# Minibinder mutations against an AMMECR1 domain-containing protein

The target is an AMMECR1 domain-containing protein from the Terrabacteria group.

Target sequence: MRDQTGVFVCIKRDGRLRGCIGTIEPVHNCLAEEILHNAVSAGTCDPRFPRVSERELPELQYTVDVLTNPEKVETTAALDVRRYGLILETPNKRGLLLPDLDGVDTVEEQIAIVKSKAGITDKEPYTMYRFEVIRYQ

Starting binder sequence: NFDWNEEFRKFQETASVEVGGKTYFVASARFEDKNKASVSLIRLKNGKKYEASLVYDFKKETMKTKSKNISEKDLKELAEFFAEVFIRFRKRQ

Predicted complex (target, then binder):
Amino acid sequence: MRDQTGVFVCIKRDGRLRGCIGTIEPVHNCLAEEILHNAVSAGTCDPRFPRVSERELPELQYTVDVLTNPEKVETTAALDVRRYGLILETPNKRGLLLPDLDGVDTVEEQIAIVKSKAGITDKEPYTMYRFEVIRYQ
Amino acid sequence: NFDWNEEFRKFQETASVEVGGKTYFVASARFEDKNKASVSLIRLKNGKKYEASLVYDFKKETMKTKSKNISEKDLKELAEFFAEVFIRFRKRQ
Repeated sequence: MRDQTGVFVCIKRDGRLRGCIGTIEPVHNCLAEEILHNAVSAGTCDPRFPRVSERELPELQYTVDVLTNPEKVETTAALDVRRYGLILETPNKRGLLLPDLDGVDTVEEQIAIVKSKAGITDKEPYTMYRFEVIRYQ
Repeated sequence: NFDWNEEFRKFQETASVEVGGKTYFVASARFEDKNKASVSLIRLKNGKKYEASLVYDFKKETMKTKSKNISEKDLKELAEFFAEVFIRFRKRQ
């Protein structure tokens, strides 16, 4: 029974990234709890940035990206690096990339990077899943 | 209620960094023990792989690096960036 999906919360200040944290597998009871936790994490736990201060709070702009449920695909023709994120999976390995990422311009690049993140070798069979991201502001 | 191990996994799964106009993705990241943290980076463009392995020693305050197809300038910037990342993670624990 799967009532929820992964969610990313991104914070910007003055149009620049200030923090962005998400979960691919939800770990809380509902989407609202997952969003709240990831918002706090994006502001306080993203090691690329200092923690958000109270003075900054009125200046922050944020987005919530909700992942759709992944669907299995059989061919690379069903992939699109701008529209679809990609999950590759073996019985004991899994890797993921979000859609529409700078530095990923072809399906071949998307697959190869996800295999590297998952530790999937060229000799291993794997299953492909695609998903979309619905962004709320 | 923060679980620092979970937060490190979240960073590992989605993190990327831009250096020299090029985007590198985190392929793996881990604390190898209480004194060392590591990250593997990958970029793939036009069939060519660009890879780096960075291991930071908190006690010695040094970074050991290995790379493939990455310039020395970009590798130095990646090492500096990830040294700060690892130091921040440790301080937040």

All structures and binding effects described here come from computational prediction, and none has been measured.

## Trial 1: K10F

K10F, in the binder's first helix, leaves predicted binding about the same. Lys10 lies against target Ile21 and Thr23 and hydrogen-bonds to target Asn38, whereas phenylalanine only grazes target Gly22 and Thr23. A ring cannot replace the amine's hydrogen bond, so those lysine contacts appear dispensable. The starting design remains the incumbent.

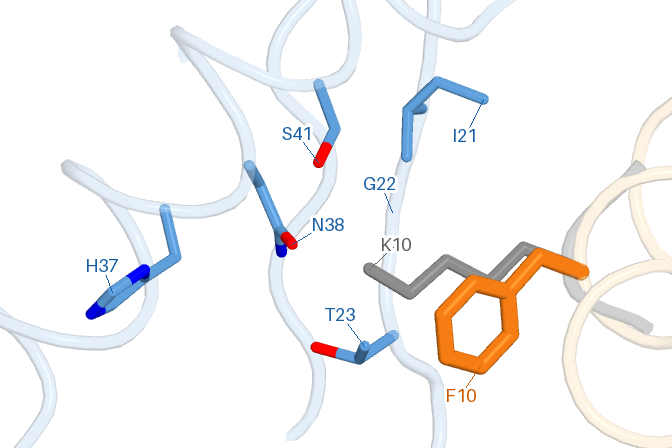
K10F beside target Ile21, Thr23 and Asn38, with the old side chain in gray, the new one in orange and target residues in blue. Dashes in these pictures mark polar contacts in a single prediction; some don't hold up in repeat predictions, and the text doesn't count them.

## Trial 2: E13D/F89W

With E13D/F89W, the modelled interaction is essentially unchanged. In the first helix, binder Glu13 rests on target Ile24 and makes a backbone hydrogen bond to target Lys117. The shorter aspartate keeps the charge but only brushes those residues and target Leu96. In the second helix, tryptophan at binder position 89 meets target Pro47 as phenylalanine does, finding no new partner for its larger ring. Neither mutation is kept.

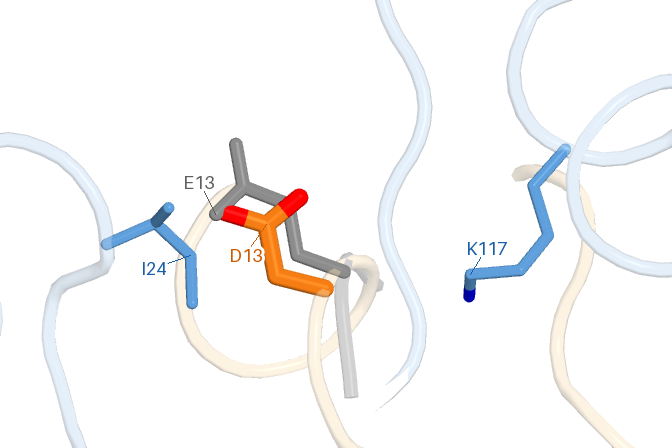
E13D near target Ile24 and Lys117.

## Trial 3: R92N

R92N makes no appreciable difference to predicted binding. Arg92, late in the binder's second helix, hydrogen-bonds to the backbone of target Asp46 and Phe49 while lying against the like-charged target Arg51. Asparagine hydrogen-bonds to Arg51 instead, and elsewhere binder Lys45 loses its salt bridge to target Glu109. Relief from charge repulsion may offset the lost bonds. The incumbent stays.

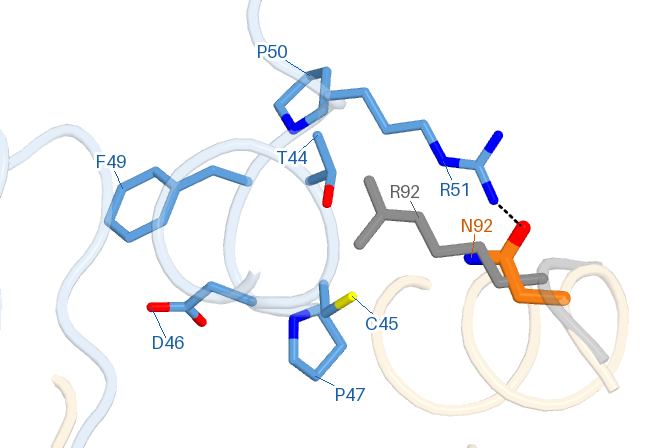
R92N at the target loop containing Asp46, Phe49 and Arg51.

## Trial 4: L44R

After L44R, on the binder's third strand, predicted binding holds steady. Leu44 contacts target Glu109, while arginine lies along target Ala112 and Ile113 and hydrogen-bonds to target Ser116. Despite its positive charge, it forms no salt bridge with Glu109. The two sets of contacts seem to be of similar value, and the mutation is not adopted.

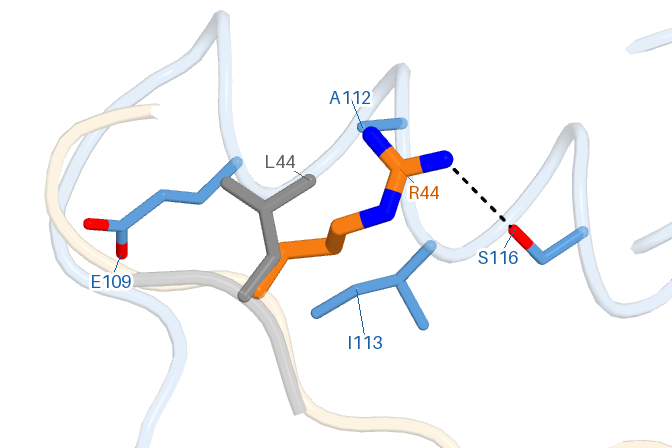
L44R against target Glu109, Ala112, Ile113 and Ser116.

## Trial 5: S16L

S16L makes predicted binding weaker. Ser16, on the binder's first strand, has only marginal contact with target Arg48, and leucine adds an equally faint contact with target Leu101. Elsewhere, binder Leu44 trades target Glu109 for Ala112 and Ile113, and binder Lys45 gains a hydrogen bond to the backbone of target Gly103. These contacts do not clearly explain the decline. Ser16 is retained.

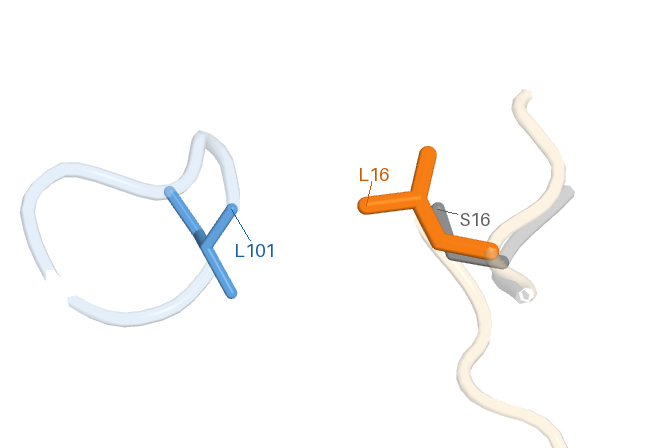
S16L near target Leu101.

## Trial 6: F2N/F25M

With F2N/F25M, the modelled interaction gets much weaker. Phe2, in the binder's N-terminal loop, rests on target Cys45, but asparagine finds no lasting partner. Phe25, on the binder's second strand, fits into a hydrophobic patch formed by target Leu97, Leu101, Val104 and Ile113, of which methionine keeps only Ile113. Binder Lys10 also loses its packing against target Thr23, and binder Leu44 and Lys45 gain the same contacts as in trial 5.

A slim, flexible side chain probably covers the patch less well than a broad ring, although the pair does not separate the costs of losing the two phenylalanines. Both mutations are dropped.

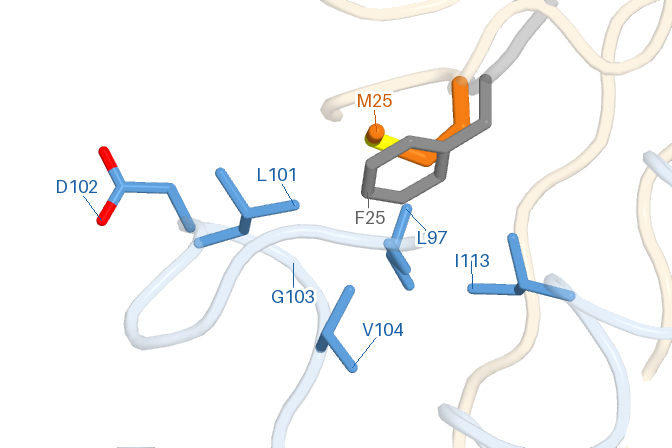
F25M among target Leu97, Leu101, Val104 and Ile113.

## Trial 7: T23R

T23R leaves the modelled interaction about as strong as before. Binder Thr23, on the second strand, sits at the fringe of target Asp102 and Gly103. Arginine reaches far enough to lie against Asp102 but makes no salt bridge, and binder Phe2 picks up target Ser41. Bringing opposite charges together seems to be worth little at this edge, and the incumbent is unchanged.

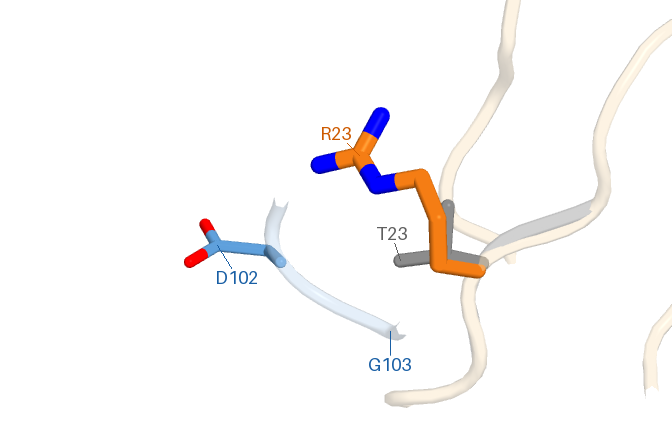
T23R beside target Asp102 and Gly103.

## Trial 8: F25H/R92L

For F25H/R92L, predicted binding is far weaker. Histidine at binder position 25 still meets target Leu101, Val104 and Ile113, but it loses Leu97 and places polar nitrogens among hydrocarbon side chains. Leucine at binder position 92 gives up arginine's hydrogen bonds and its contact with target Arg51, settling against target Cys45.

Neither mutation is isolated. However, Arg92 is replaceable in trial 3, and both pairs that remove Phe25 fare badly, which makes the loss of that nonpolar ring the likelier cause. The pair is discarded.

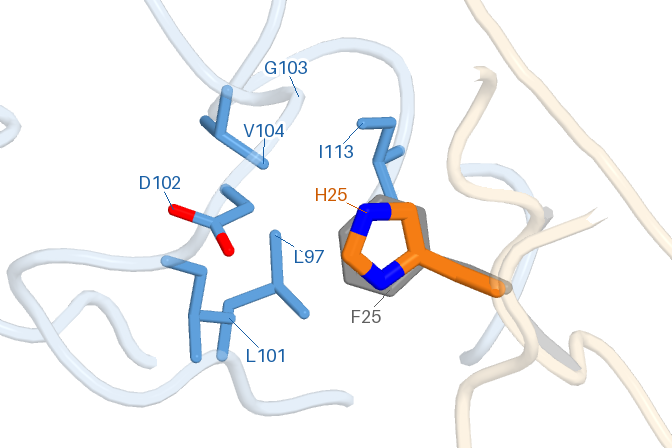
F25H among target Leu97, Leu101, Val104 and Ile113.

## Trial 9: A27G

A27G has little effect on predicted binding. Ala27, on the binder's second strand, lightly touches target Ser116 and Lys117, and glycine keeps only a faint contact with Lys117. Binder Phe2 gains target Ser41, and binder Glu13 forms a salt bridge with target Arg94. Either the methyl group contributes little or these gains compensate for it. Alanine stays.

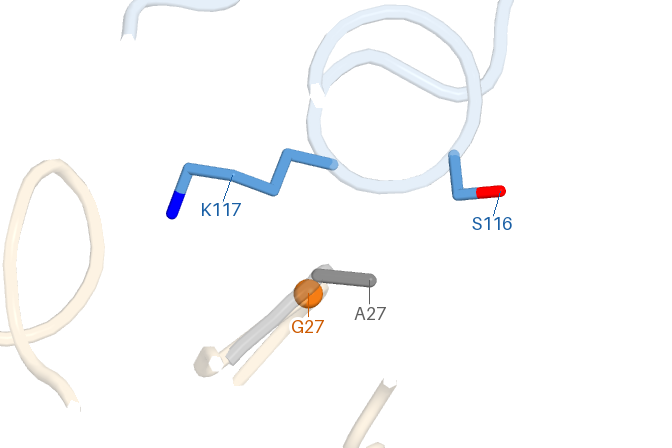
A27G opposite target Ser116 and Lys117.

## Trial 10: A27L

With A27L, predicted binding is level with the incumbent's. Leucine turns alanine's glancing contacts with target Ser116 and Lys117 into firmer packing, but extra hydrocarbon against these polar residues may offer little. Binder position 27 thus tolerates both a smaller and a larger side chain. The mutation is not carried forward.

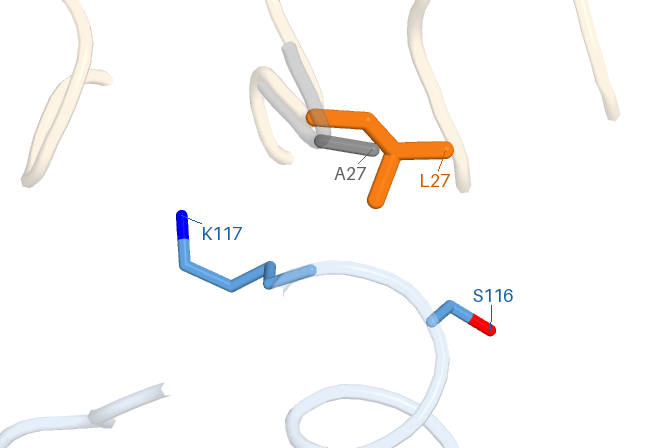
A27L opposite target Ser116 and Lys117.

## Trial 11: L44A

L44A makes predicted binding stronger. Where leucine contacts target Glu109, alanine meets both Glu109 and Ile113. Its neighbours in the binder's sheet gain too, with Ile42 reaching target Ile113 and Ala27 settling on target Ser116. Farther away, binder Lys10 adds a hydrogen bond to target Ser41.

A small side chain plausibly lets the sheet sit closer to this target helix. That would fit trial 4, in which the long arginine is accommodated but brings no benefit. The L44A design becomes the incumbent.

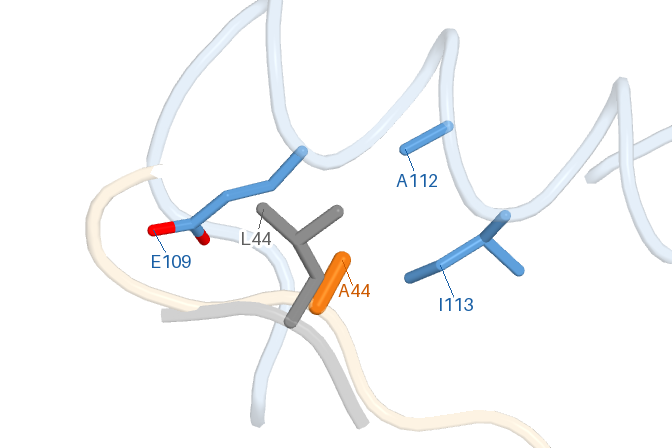
L44A against target Glu109, Ala112 and Ile113.

## Trial 12: E13A/R88N

When E13A/R88N is added to the new incumbent, the modelled interaction gets weaker. Alanine at binder position 13 loses glutamate's packing against target Ile24, though its backbone hydrogen-bonds to target Lys117. In the second helix, binder Arg88 lies against target Pro47 and Phe49 and hydrogen-bonds to the Pro47 backbone, while the shorter asparagine holds no stable contact.

The binder also shifts on the target. Its Phe81 gains target Leu17, but its Glu7 leaves target Cys45 and its Lys10 comes away from target Ile21 and Thr23. This trial alone cannot assign the loss to either mutation, and neither is kept.

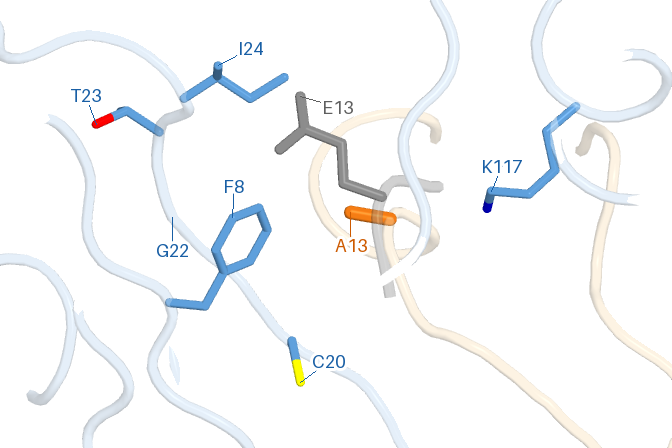
E13A near target Thr23, Ile24 and Lys117.

## Trial 13: R88N/F89V

R88N/F89V leaves predicted binding much as it is in the incumbent. Binder Asn88 again loses arginine's contacts, while valine at binder position 89 still covers target Pro47. Binder Phe8 now reaches Pro47 as well, whereas the links from binder Lys10 to target Ser41 and from binder Ala27 to target Ser116 disappear.

Because R88N is tolerated here, E13A becomes the likelier source of the decline in trial 12, although F89V could be masking a cost. The incumbent still carries only L44A.

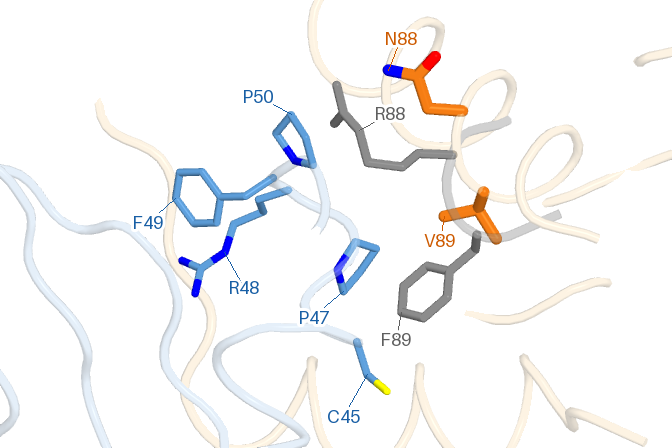
R88N/F89V at the target loop around Pro47 and Phe49.

## Trial 14: Q12A/F89V

With Q12A/F89V, the modelled interaction gets stronger. Gln12, in the binder's first helix, makes a backbone hydrogen bond to target Lys117, which alanine merely skims. Binder Val89 preserves phenylalanine's contact with target Pro47. The visible gain lies elsewhere, as binder Phe2 spreads onto target His37, Val40 and Ser41.

Trimming the two side chains may allow the N-terminal loop to seat better on that target helix. Neither mutation can take sole credit, since F89V has a different partner in trial 13. Both join L44A in the incumbent.

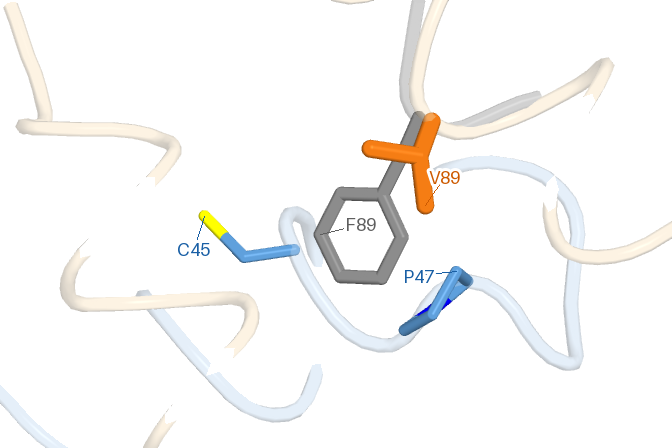
F89V beside target Cys45 and Pro47.

## Trial 15: T23I

T23I produces no clear change in predicted binding. Isoleucine at binder position 23 presses against target Asp102 and Gly103, which threonine hardly reaches. As with arginine, closer contact brings no benefit, perhaps because this polar stretch of loop offers little hydrophobic surface to bury. The incumbent keeps threonine.

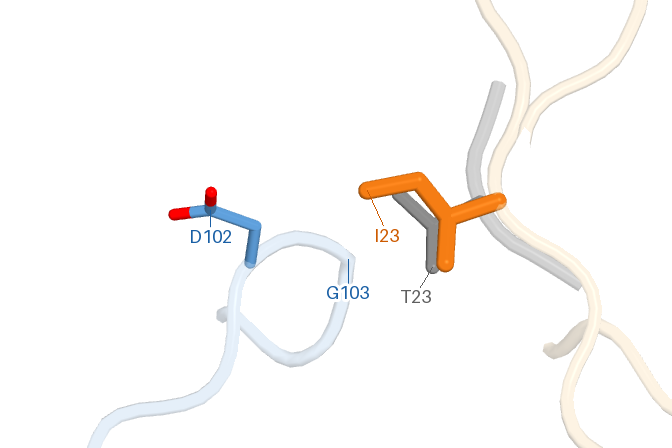
T23I beside target Asp102 and Gly103.

## Trial 16: E13L/T23I

E13L/T23I makes predicted binding much weaker. Binder Leu13 keeps glutamate's contact with target Ile24 and its backbone hydrogen bond to target Lys117, and binder Ile23 behaves as in trial 15. The binder as a whole moves, however. Its Phe11 gains target Ile21 and Ile35 and its Ala12 backbone bonds to Lys117, while its Phe2 loses target His37, Val40 and Ser41.

Since T23I alone is neutral, the loss points to E13L, at least in this combination. An acidic residue at position 13 may help orient the binder: the aspartate variant holds level, while the alanine and leucine variants both shift and decline. The local contacts do not establish a mechanism. The pair is rejected.

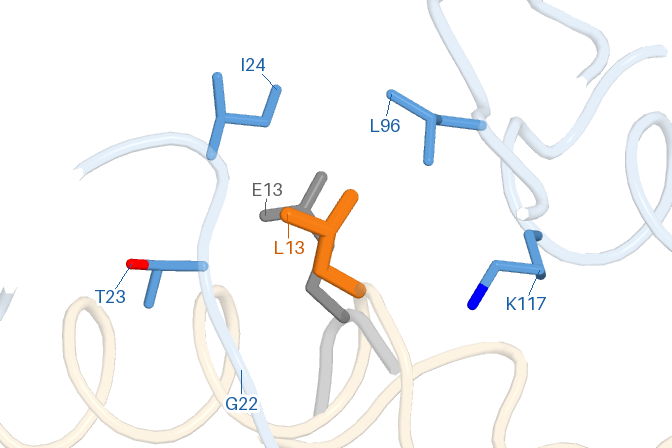
E13L near target Ile24, Leu96 and Lys117, with the old binder superposed on the new pose.

## The final design: Q12A/L44A/F89V

The best design overall is the incumbent from trial 14. Its predicted binding is much stronger than the starting design's, and its interface is modelled with confidence.

Final binder sequence: NFDWNEEFRKFAETASVEVGGKTYFVASARFEDKNKASVSLIRAKNGKKYEASLVYDFKKETMKTKSKNISEKDLKELAEFFAEVFIRVRKRQ

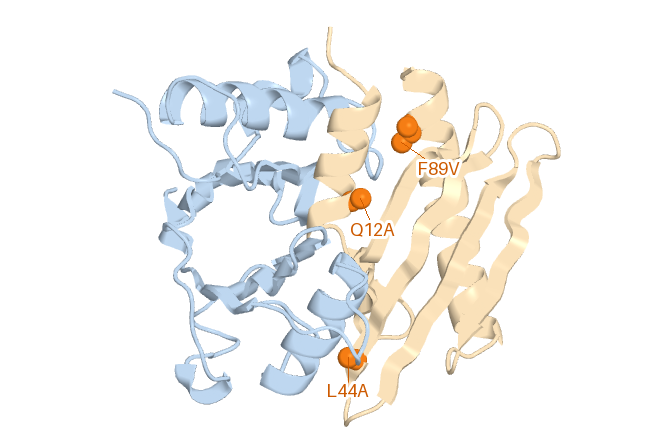
The whole final complex, with the target in pale blue, the binder in pale orange and the Q12A/L44A/F89V side chains as orange spheres.

## What this target wants from a binder

The predictions favor nonpolar aromatic rings at two binder positions. Phe25 covers the hydrophobic patch of target Leu97, Leu101, Val104 and Ile113, and Phe2 lies across target His37, Val40, Ser41 and Cys45. The evidence for both comes from paired mutations and is firmer for Phe25.

Against the target helix bearing Glu109 and Ile113, the models favor a small residue at binder position 44. With alanine there, binder Ala27 and Ile42 also pack against the helix, and binder Lys45 forms salt bridges with target Asp105 and Glu109. At binder position 13, beside target Ile24 and Lys117, an acidic side chain appears preferable. Binder Glu7 and Lys10 supply hydrogen bonds around target Asn38 and Ser41, though Lys10 is replaceable.

The target loop around Pro47 and Arg48 is covered by binder Phe11, Phe81, Val85 and Val89, and a modest hydrophobic residue suffices at position 89. Binder Arg88 and Arg92 hydrogen-bond to that loop's backbone, but neither seems essential.

The predictions argue against methionine or histidine at binder position 25, alanine or leucine at position 13, and leucine at position 16. Larger side chains at positions 23 and 27 add contact without strengthening predicted binding. Overall, the models favor keeping the aromatic anchors and trimming side chains where that lets the rest of the binder fit more closely.